The target, a PadR-family transcriptional regulator from Acidobacteriota, had the sequence: MSEKSIDRDLKKGSAELLILSLLASQARHGYDISRLIETRSGGTVKFRVASLYPLLYKLESRGVEKSGQRRRRYYRLTAAGRKMLAERQSGWAAFVEAIRRITGGEYA

The starting design, a 74-residue minibinder, had the sequence: HNMSPEERARAARIATARARLAQGERLMAHLRRLLARERAKRNGDPKRIRTLIQLRRTLAGFMQMARLEIAVLQ

Backbone model:
């Protein structure tokens, strides 16, 4: 697996995690999601409209629900979405364990 | 003033992300030492060097995510 491919996958997972994190605290309109991520990341993460809504659509089947009218839709986390957010912790734990195995367990 | 369940959950998630950052900083220092050691060997393994470099990059990504999560939740 190339370094470029792994970096690309991390960036995609980063956007989903930030969306899930913002929705865990409160329901939000789609525009607010992109605006908050961009401003609070200091511009290091930017969403174009073309990128944000496909991610929200993908998440609608897995842990985010939408409500409201076409122009005023907002999104909230479902129970499945909270589980999905918690699963990111298992990704961290698995990665720490992989480091431990590769390095011979010197790290605690 | 009592915190709502939502405020407690948010605080817990921030605390988890901060703990992840602290653990990540220790792991990063360890990976840097291991990489320096492997590069200093006369017969260092190129595959191990590539693996250690990729682990550092992946770790940096996790740590940046933790920083961003803290920033967006505060």
């Amino acid at each position: 697996m190339s370094e470029k491919s792994i970096d690309r996958d991390l960036k995609k997972g980063s956007a989903e995690l930030l969306i899930l994190s913002l929705l865990a605290s409160q329901a939000r309109h789609g525009y607010d999601i992109s605006r908050l991520i961009e401003t609070r990341s200091g511009g290091t993460v930017k969403f174009r409209v073309a990128s944000l809504y496909p991610l929200l659509y993908k998440l609608e089947s897995r842990g985010v629900e939408k409500s409201g009218q076409r122009r005023r839709r907002y999104y909230r986390l479902t129970a499945a979405g909270r589980k999905m957010l918690a699963e990111r912790q298992s990704g961290w734990a698995a990665f720490v364990e992989a480091i431990r195995r590769i390095t011979g367990g010197e790290y605690a | 003033h009592n915190m709502s369940p939502e405020e407690r959950a948010r605080a817990a998630r921030i605390a988890t992300a901060r703990a992840r950052l602290a653990q990540g900083e220790r792991l990063m220092a360890h990976l840097r030492r291991l990489l320096a050691r492997e590069r200093a060997k006369r017969n260092g393994d190129p595959k191990r060097i590539r693996t250690l470099i990729q682990l550092r990059r992946t770790l940096a990504g996790f740590m940046q995510m933790a920083r961003l999560e803290i920033a967006v939740l505060q």

The site was largely helical. One part was a hydrophobic stretch of the target running through W92, F95, I99 and I102, met by the binder's L27, L31, L55, L59 and F62. The other lay around target L18, L22 and S21 and received the end of the binder's second helix. All structures and effects on binding described here came from a prediction model, so they are plausible estimates and not measurements. Each mutant was compared with the parent sequence, meaning the best design up to that point.

The mutant L55E+F62Y+E69Q scored below the starting design. L55 and F62 had both rested against target F95, with L55 also reaching I102, while E69 had only grazed the area around target S21. The model could not place the mutant with confidence. A carboxylate at position 55 may have been costly among nonpolar side chains, but the three effects could not be separated.

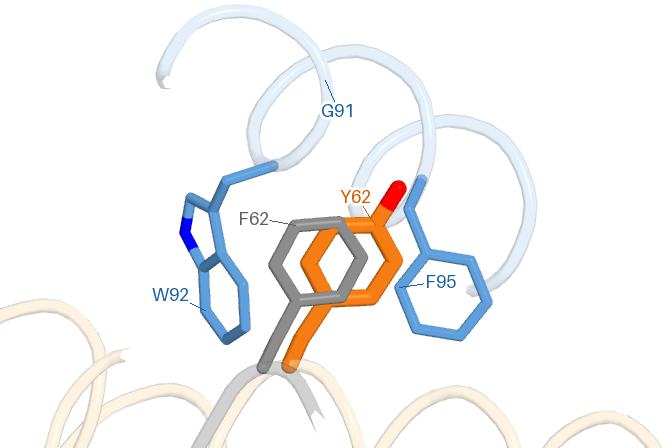
F62Y is shown beside target G91, W92 and F95, with the old side chain in gray, the new one in orange and the target residues in blue. The close-ups each come from a single predicted structure, whose polar contacts are dashed; the text counts only contacts that most of the models share.

R13E+G24S+Q64R scored about level with the parent sequence. R13, in the first helix, had hydrogen-bonded to target S21 and lain against L85, whereas glutamate merely brushed A24. Positions 24 and 64 had little contact before or after. The arginine's interactions therefore seemed dispensable in this setting.

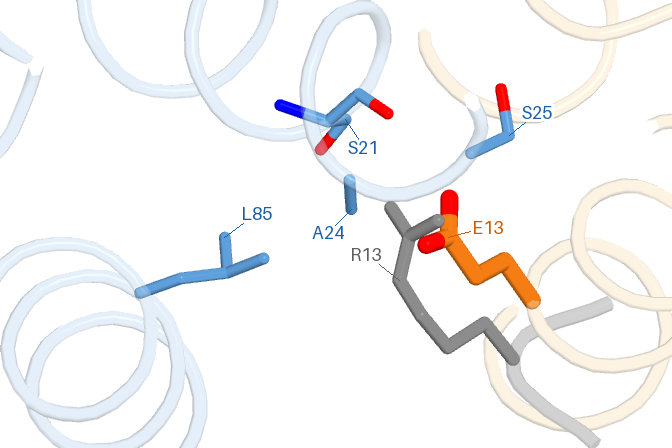
R13E is shown with target S21, A24, S25 and L85.

R10P+Q23F+L27F was far less likely to bind, by the model, and yielded no reliable complex. In the parent sequence, Q23 hydrogen-bonded to target W92, and L27 fitted among W92, I99 and Y107. Phenylalanines would remove that hydrogen bond and could crowd the surface. Binder R10 had no lasting contact, but proline lacks a backbone NH and may have disturbed the first helix.

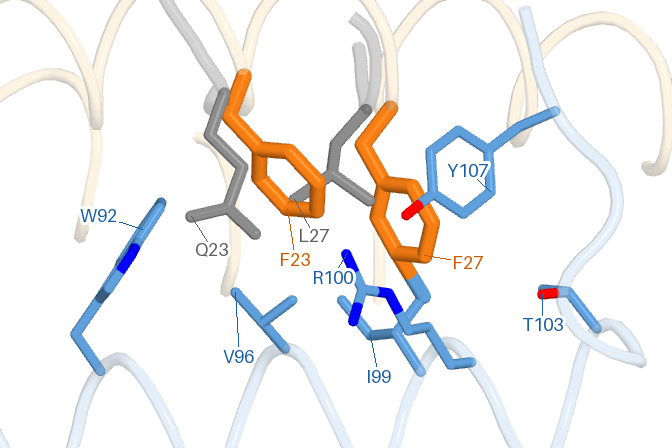
L27F and Q23F are shown with target W92, V96, I99, R100, T103 and Y107.

R20Q+R26Y+F62V left predicted binding essentially unchanged. Q20 stayed against target W92 and Y26 against Y107, as the arginines had. The smaller V62 kept W92 but no longer reached target G91 or F95. Binder L27 traded W92 and I99 for V96, and E6 gained target S25, suggesting that the interface could absorb some rearrangement.

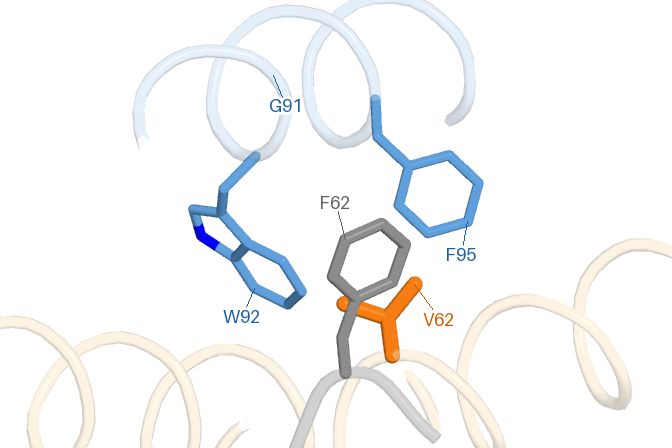
F62V is shown with target G91, W92 and F95.

R56M+F62Y+M65D was expected to be a stronger binder and became the parent sequence. Y62 preserved the ring's contacts with target G91, W92 and F95 and added a hydrogen bond to the G91 backbone. M65 had lain across target S14, L17 and L18; the shorter aspartate kept L17 and hydrogen-bonded to S14. Position 56 stayed clear of the target. The new polar contacts may have helped, though neither was tested alone. Evidently F62Y, also present in the first mutant, could be accommodated.

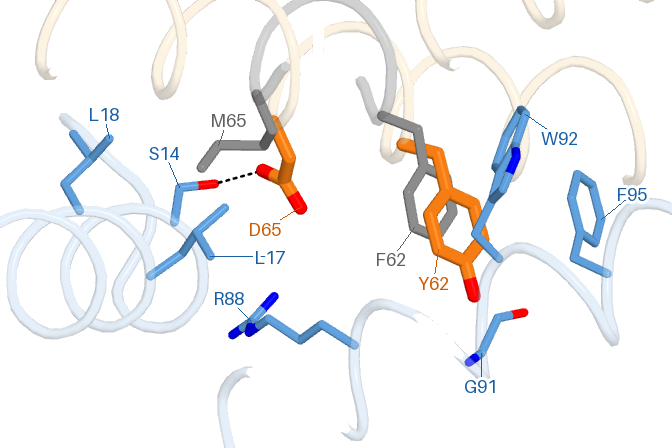
F62Y and M65D are shown with target S14, L17, L18, R88, G91, W92 and F95.

The single substitution L34V scored above the parent sequence and was carried forward. Both side chains touched target T103, and the differences appeared nearby. Binder H30 gained a hydrogen bond to T103, T51 met target I102, and R48 recovered a hydrogen bond to the I102 backbone that the previous step had lost. The shorter side chain perhaps let this end of the binder settle more closely.

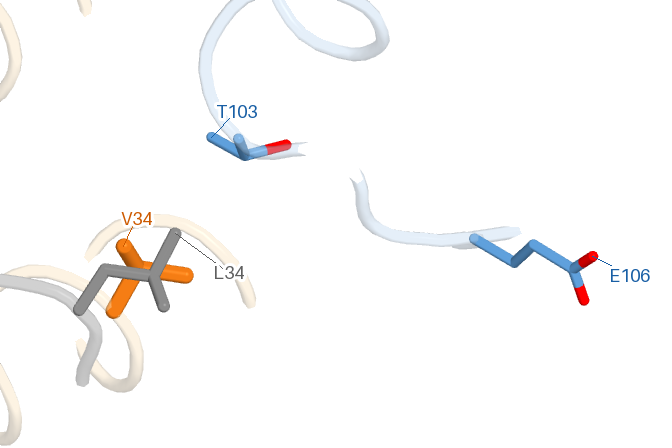
L34V is shown with target T103 and E106.

With R13N+Q23M+R26V, the model judged binding less likely. N13 fell short of the hydrogen bond to target S21 and the contact with L85. M23 still lay against target W92 but gave up glutamine's hydrogen bond, while V26 picked up Y107. Since R13 had been replaced earlier without evident cost, the change at position 23 was a reasonable, unproven suspect.

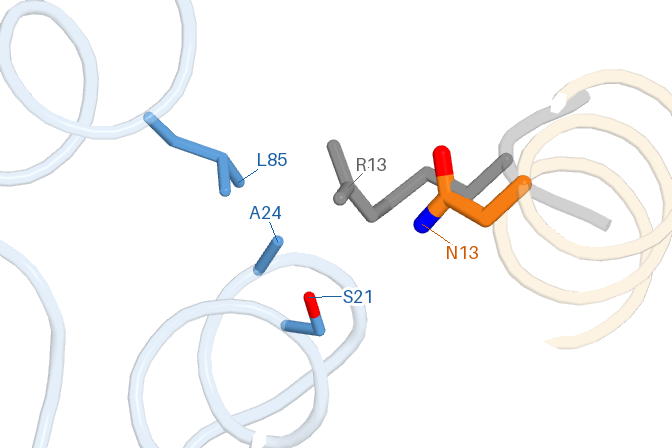
R13N is shown with target S21, A24 and L85.

A9E+G61K+A66D scored higher and replaced the parent sequence. None of the three small residues had held a lasting contact with the target. In the first helix, E9 now reached target S25 and formed a salt bridge with R82. In the second, K61 lay against target L10 and D66 paired with R88. Matching two target arginines with carboxylates was a plausible source of the gain, although the substitutions arrived together.

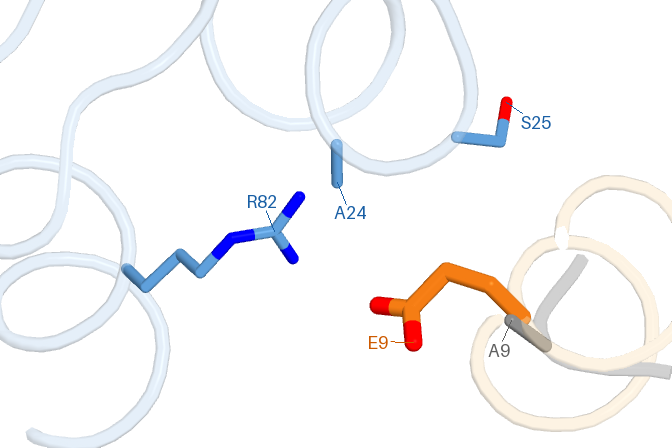
A9E is shown with target A24, S25 and R82.

A12D+E69Q+V72A was expected to be a much weaker binder. In the parent sequence, E69 now hydrogen-bonded to target S21 and formed a salt bridge with R88. Neutral glutamine lost both and bonded to target Q89 instead. V72 had nestled against target L22 and I37; alanine kept L22 and the backbone hydrogen bond to R40 but lost I37. Position 12 remained out of contact. The missing charge, the reduced nonpolar bulk or both could have been responsible.

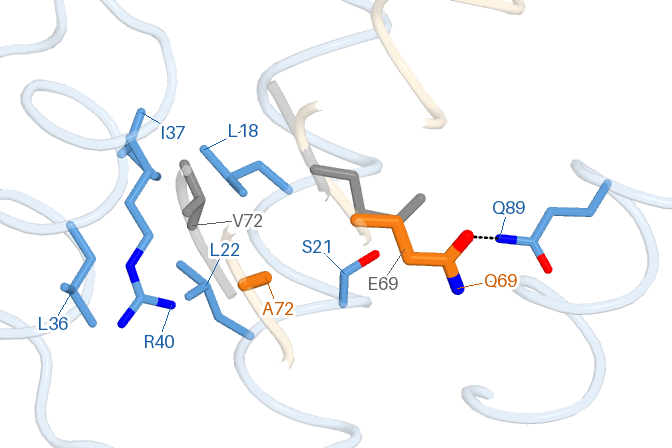
V72A and E69Q are shown with target L18, S21, L22, L36, I37, R40 and Q89.

For N43G+K61G+D65M, the score hardly moved. The loop position 43 lay away from the target, and G61 gave up the contact with target L10. Restoring M65 exchanged the hydrogen bond to target S14 for contacts with S14, L17, L18 and R88. Unless these effects cancelled, neither K61 nor D65 was essential to the earlier gains.

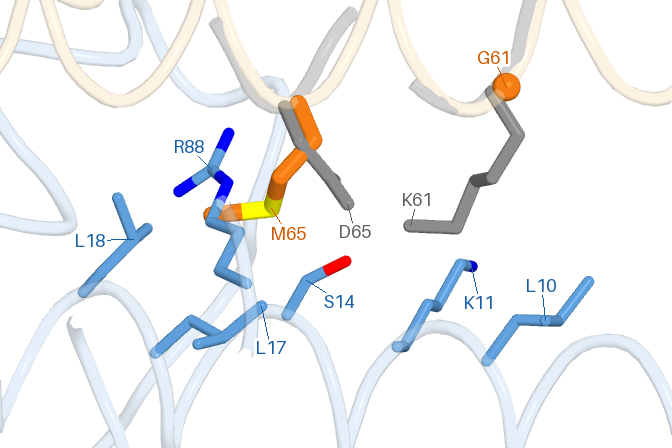
D65M and K61G are shown with target L10, K11, S14, L17, L18 and R88.

L52E alone was about as likely to bind as the parent sequence, by the model. Leucine had only skimmed target T103, and glutamate made no persistent contact, so the charge presumably stayed in solvent. Binder R48 and T51 lost their contacts with target I102 at no clear cost, a caution against crediting those contacts for the benefit of L34V.

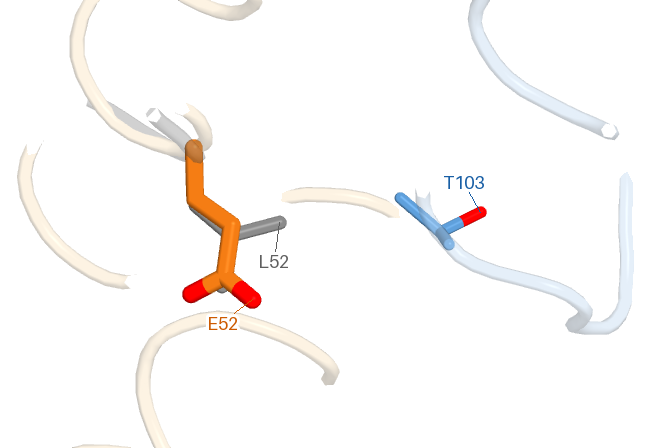
L52E is shown with target T103.

R37K+E69H+A71E scored far below the parent sequence. H69 lay against target L17 and L18, without glutamate's bonds to S21 and R88. Binder position 37 stayed off the interface and position 71 remained marginal, near target R40. The loss of the polar anchor at position 69 was thus the likeliest explanation.

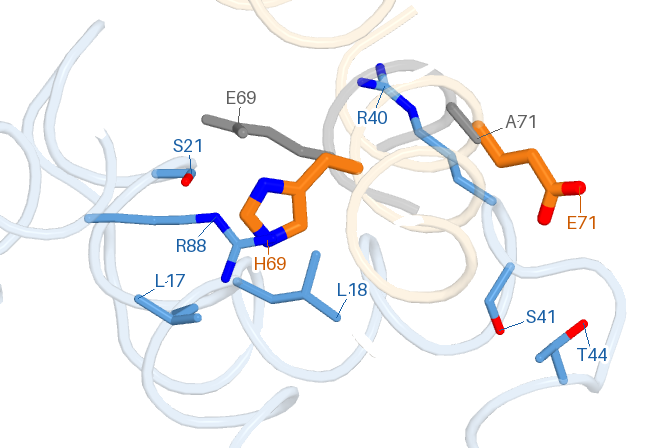
E69H and A71E are shown with target L17, L18, S21, R40, S41, T44 and R88.

The prediction for R20Y+L31I+R48G was weaker binding. R20 had sat close to the like charge of target R88, but it also touched W92 and hydrogen-bonded to Q89. Tyrosine removed the charge and kept contact with Q89 and W92, without the hydrogen bond. I31 retained target I99, while G48 lost the bond to the I102 backbone and may have loosened the second helix. Any relief of repulsion was apparently outweighed.

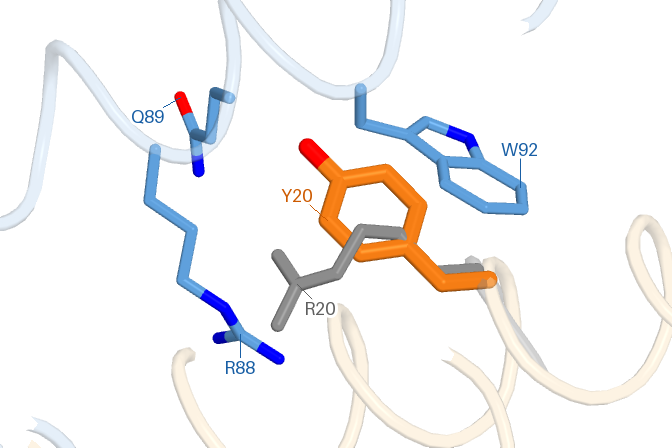
R20Y is shown with target R88, Q89 and W92.

L55I+Y62F+E69D, three conservative substitutions, scored much lower than the parent sequence. I55 still touched target F95, I99 and I102, F62 still touched W92 and F95, and D69 kept the bonds to S21 and R88. Elsewhere, binder H30 lost its hydrogen bond to target T103, and L73 lost target L22. The shorter acid or the β-branched isoleucine may have strained the fit, but the contacts did not explain so large a drop.

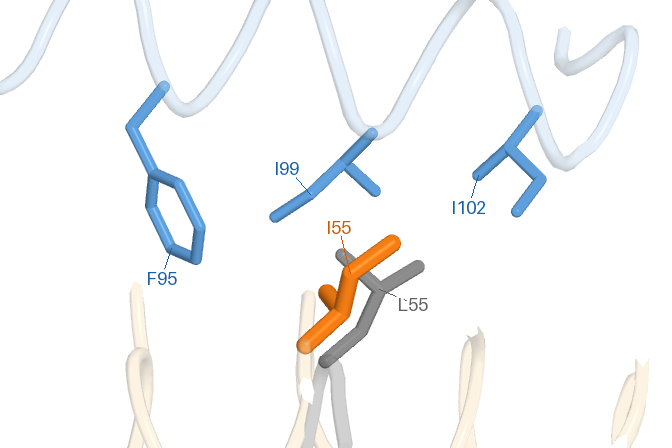
L55I is shown with target F95, I99 and I102.

By the model, R20H+G24L+E69Y was much less likely to bind, and its position on the target was uncertain. The substitutions removed the arginine that bonded to target Q89 and the glutamate that linked S21 and R88. They also put a leucine where glycine had lain next to target W92, possibly causing crowding. Any of these could have contributed.

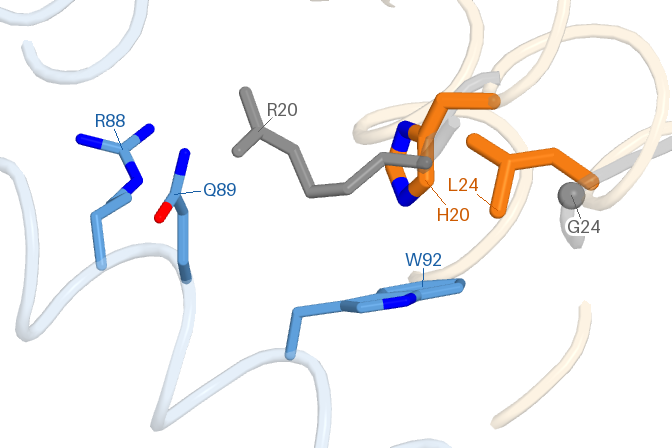
R20H and G24L are shown with target R88, Q89 and W92.

V72K by itself was expected to be a far weaker binder, and no dependable complex emerged. Valine had sat against target L22 and I37, with its backbone bonded to R40. Lysine would bring a long, positive side chain into that nonpolar spot beside an arginine. Poor fit, charge burial and repulsion were all plausible causes.

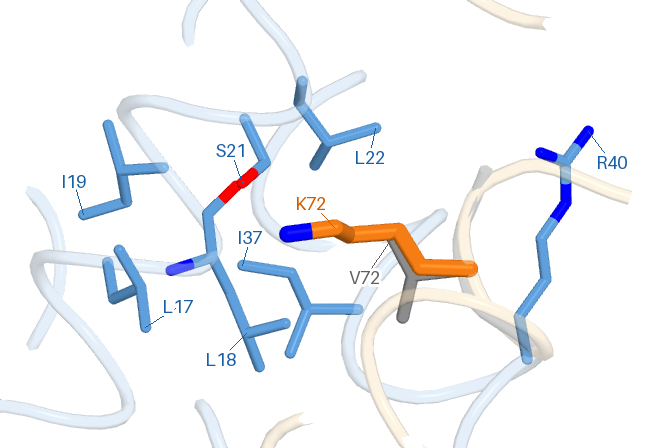
V72K, laid onto the pose of the parent sequence, is shown with target L17, L18, I19, S21, L22, I37 and R40.

The best design combined R56M+F62Y+M65D, L34V and A9E+G61K+A66D. It scored far above the starting design and had a confidently predicted interface. Its sequence was: HNMSPEERERAARIATARARLAQGERLMAHLRRVLARERAKRNGDPKRIRTLIQLMRTLAKYMQDDRLEIAVLQ

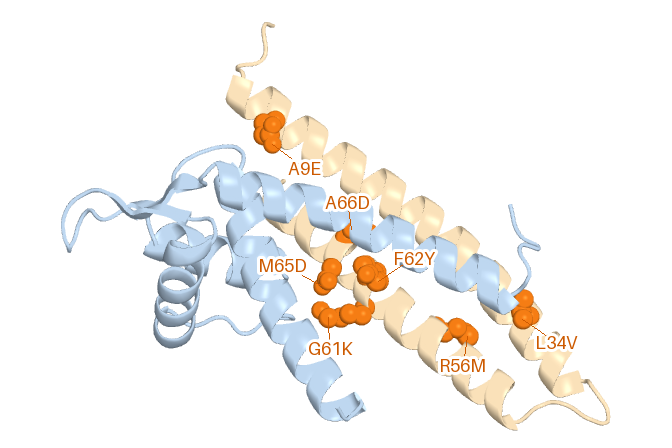
The whole final complex is shown with the target in pale blue, the binder in pale orange and the side chains that differ from the start as orange spheres.

The predictions favored a binder that covered the target's W92, F95 and I99 with leucines at positions 27, 31, 55 and 59 and a tyrosine at 62, although valine at 62 was tolerated early on. Q23 supplied a hydrogen bond to target W92. The clearest preferences, each resting on a single substitution, were valine over leucine at position 34, beside target T103, and valine over lysine at 72, against target L22 and I37.

Around this core, the predictions favored acids facing the target's arginines: E9 toward R82, and D66 and E69 toward R88. Every mutant that replaced E69 scored lower, even with aspartate, though it was never changed alone. Positions 52, 61 and 65 appeared more permissive. The model argued most directly against a long positive side chain at 72 and, on evidence from combined substitutions only, against a charge at 55, extra bulk at 23, 24 or 27, and proline within the first helix.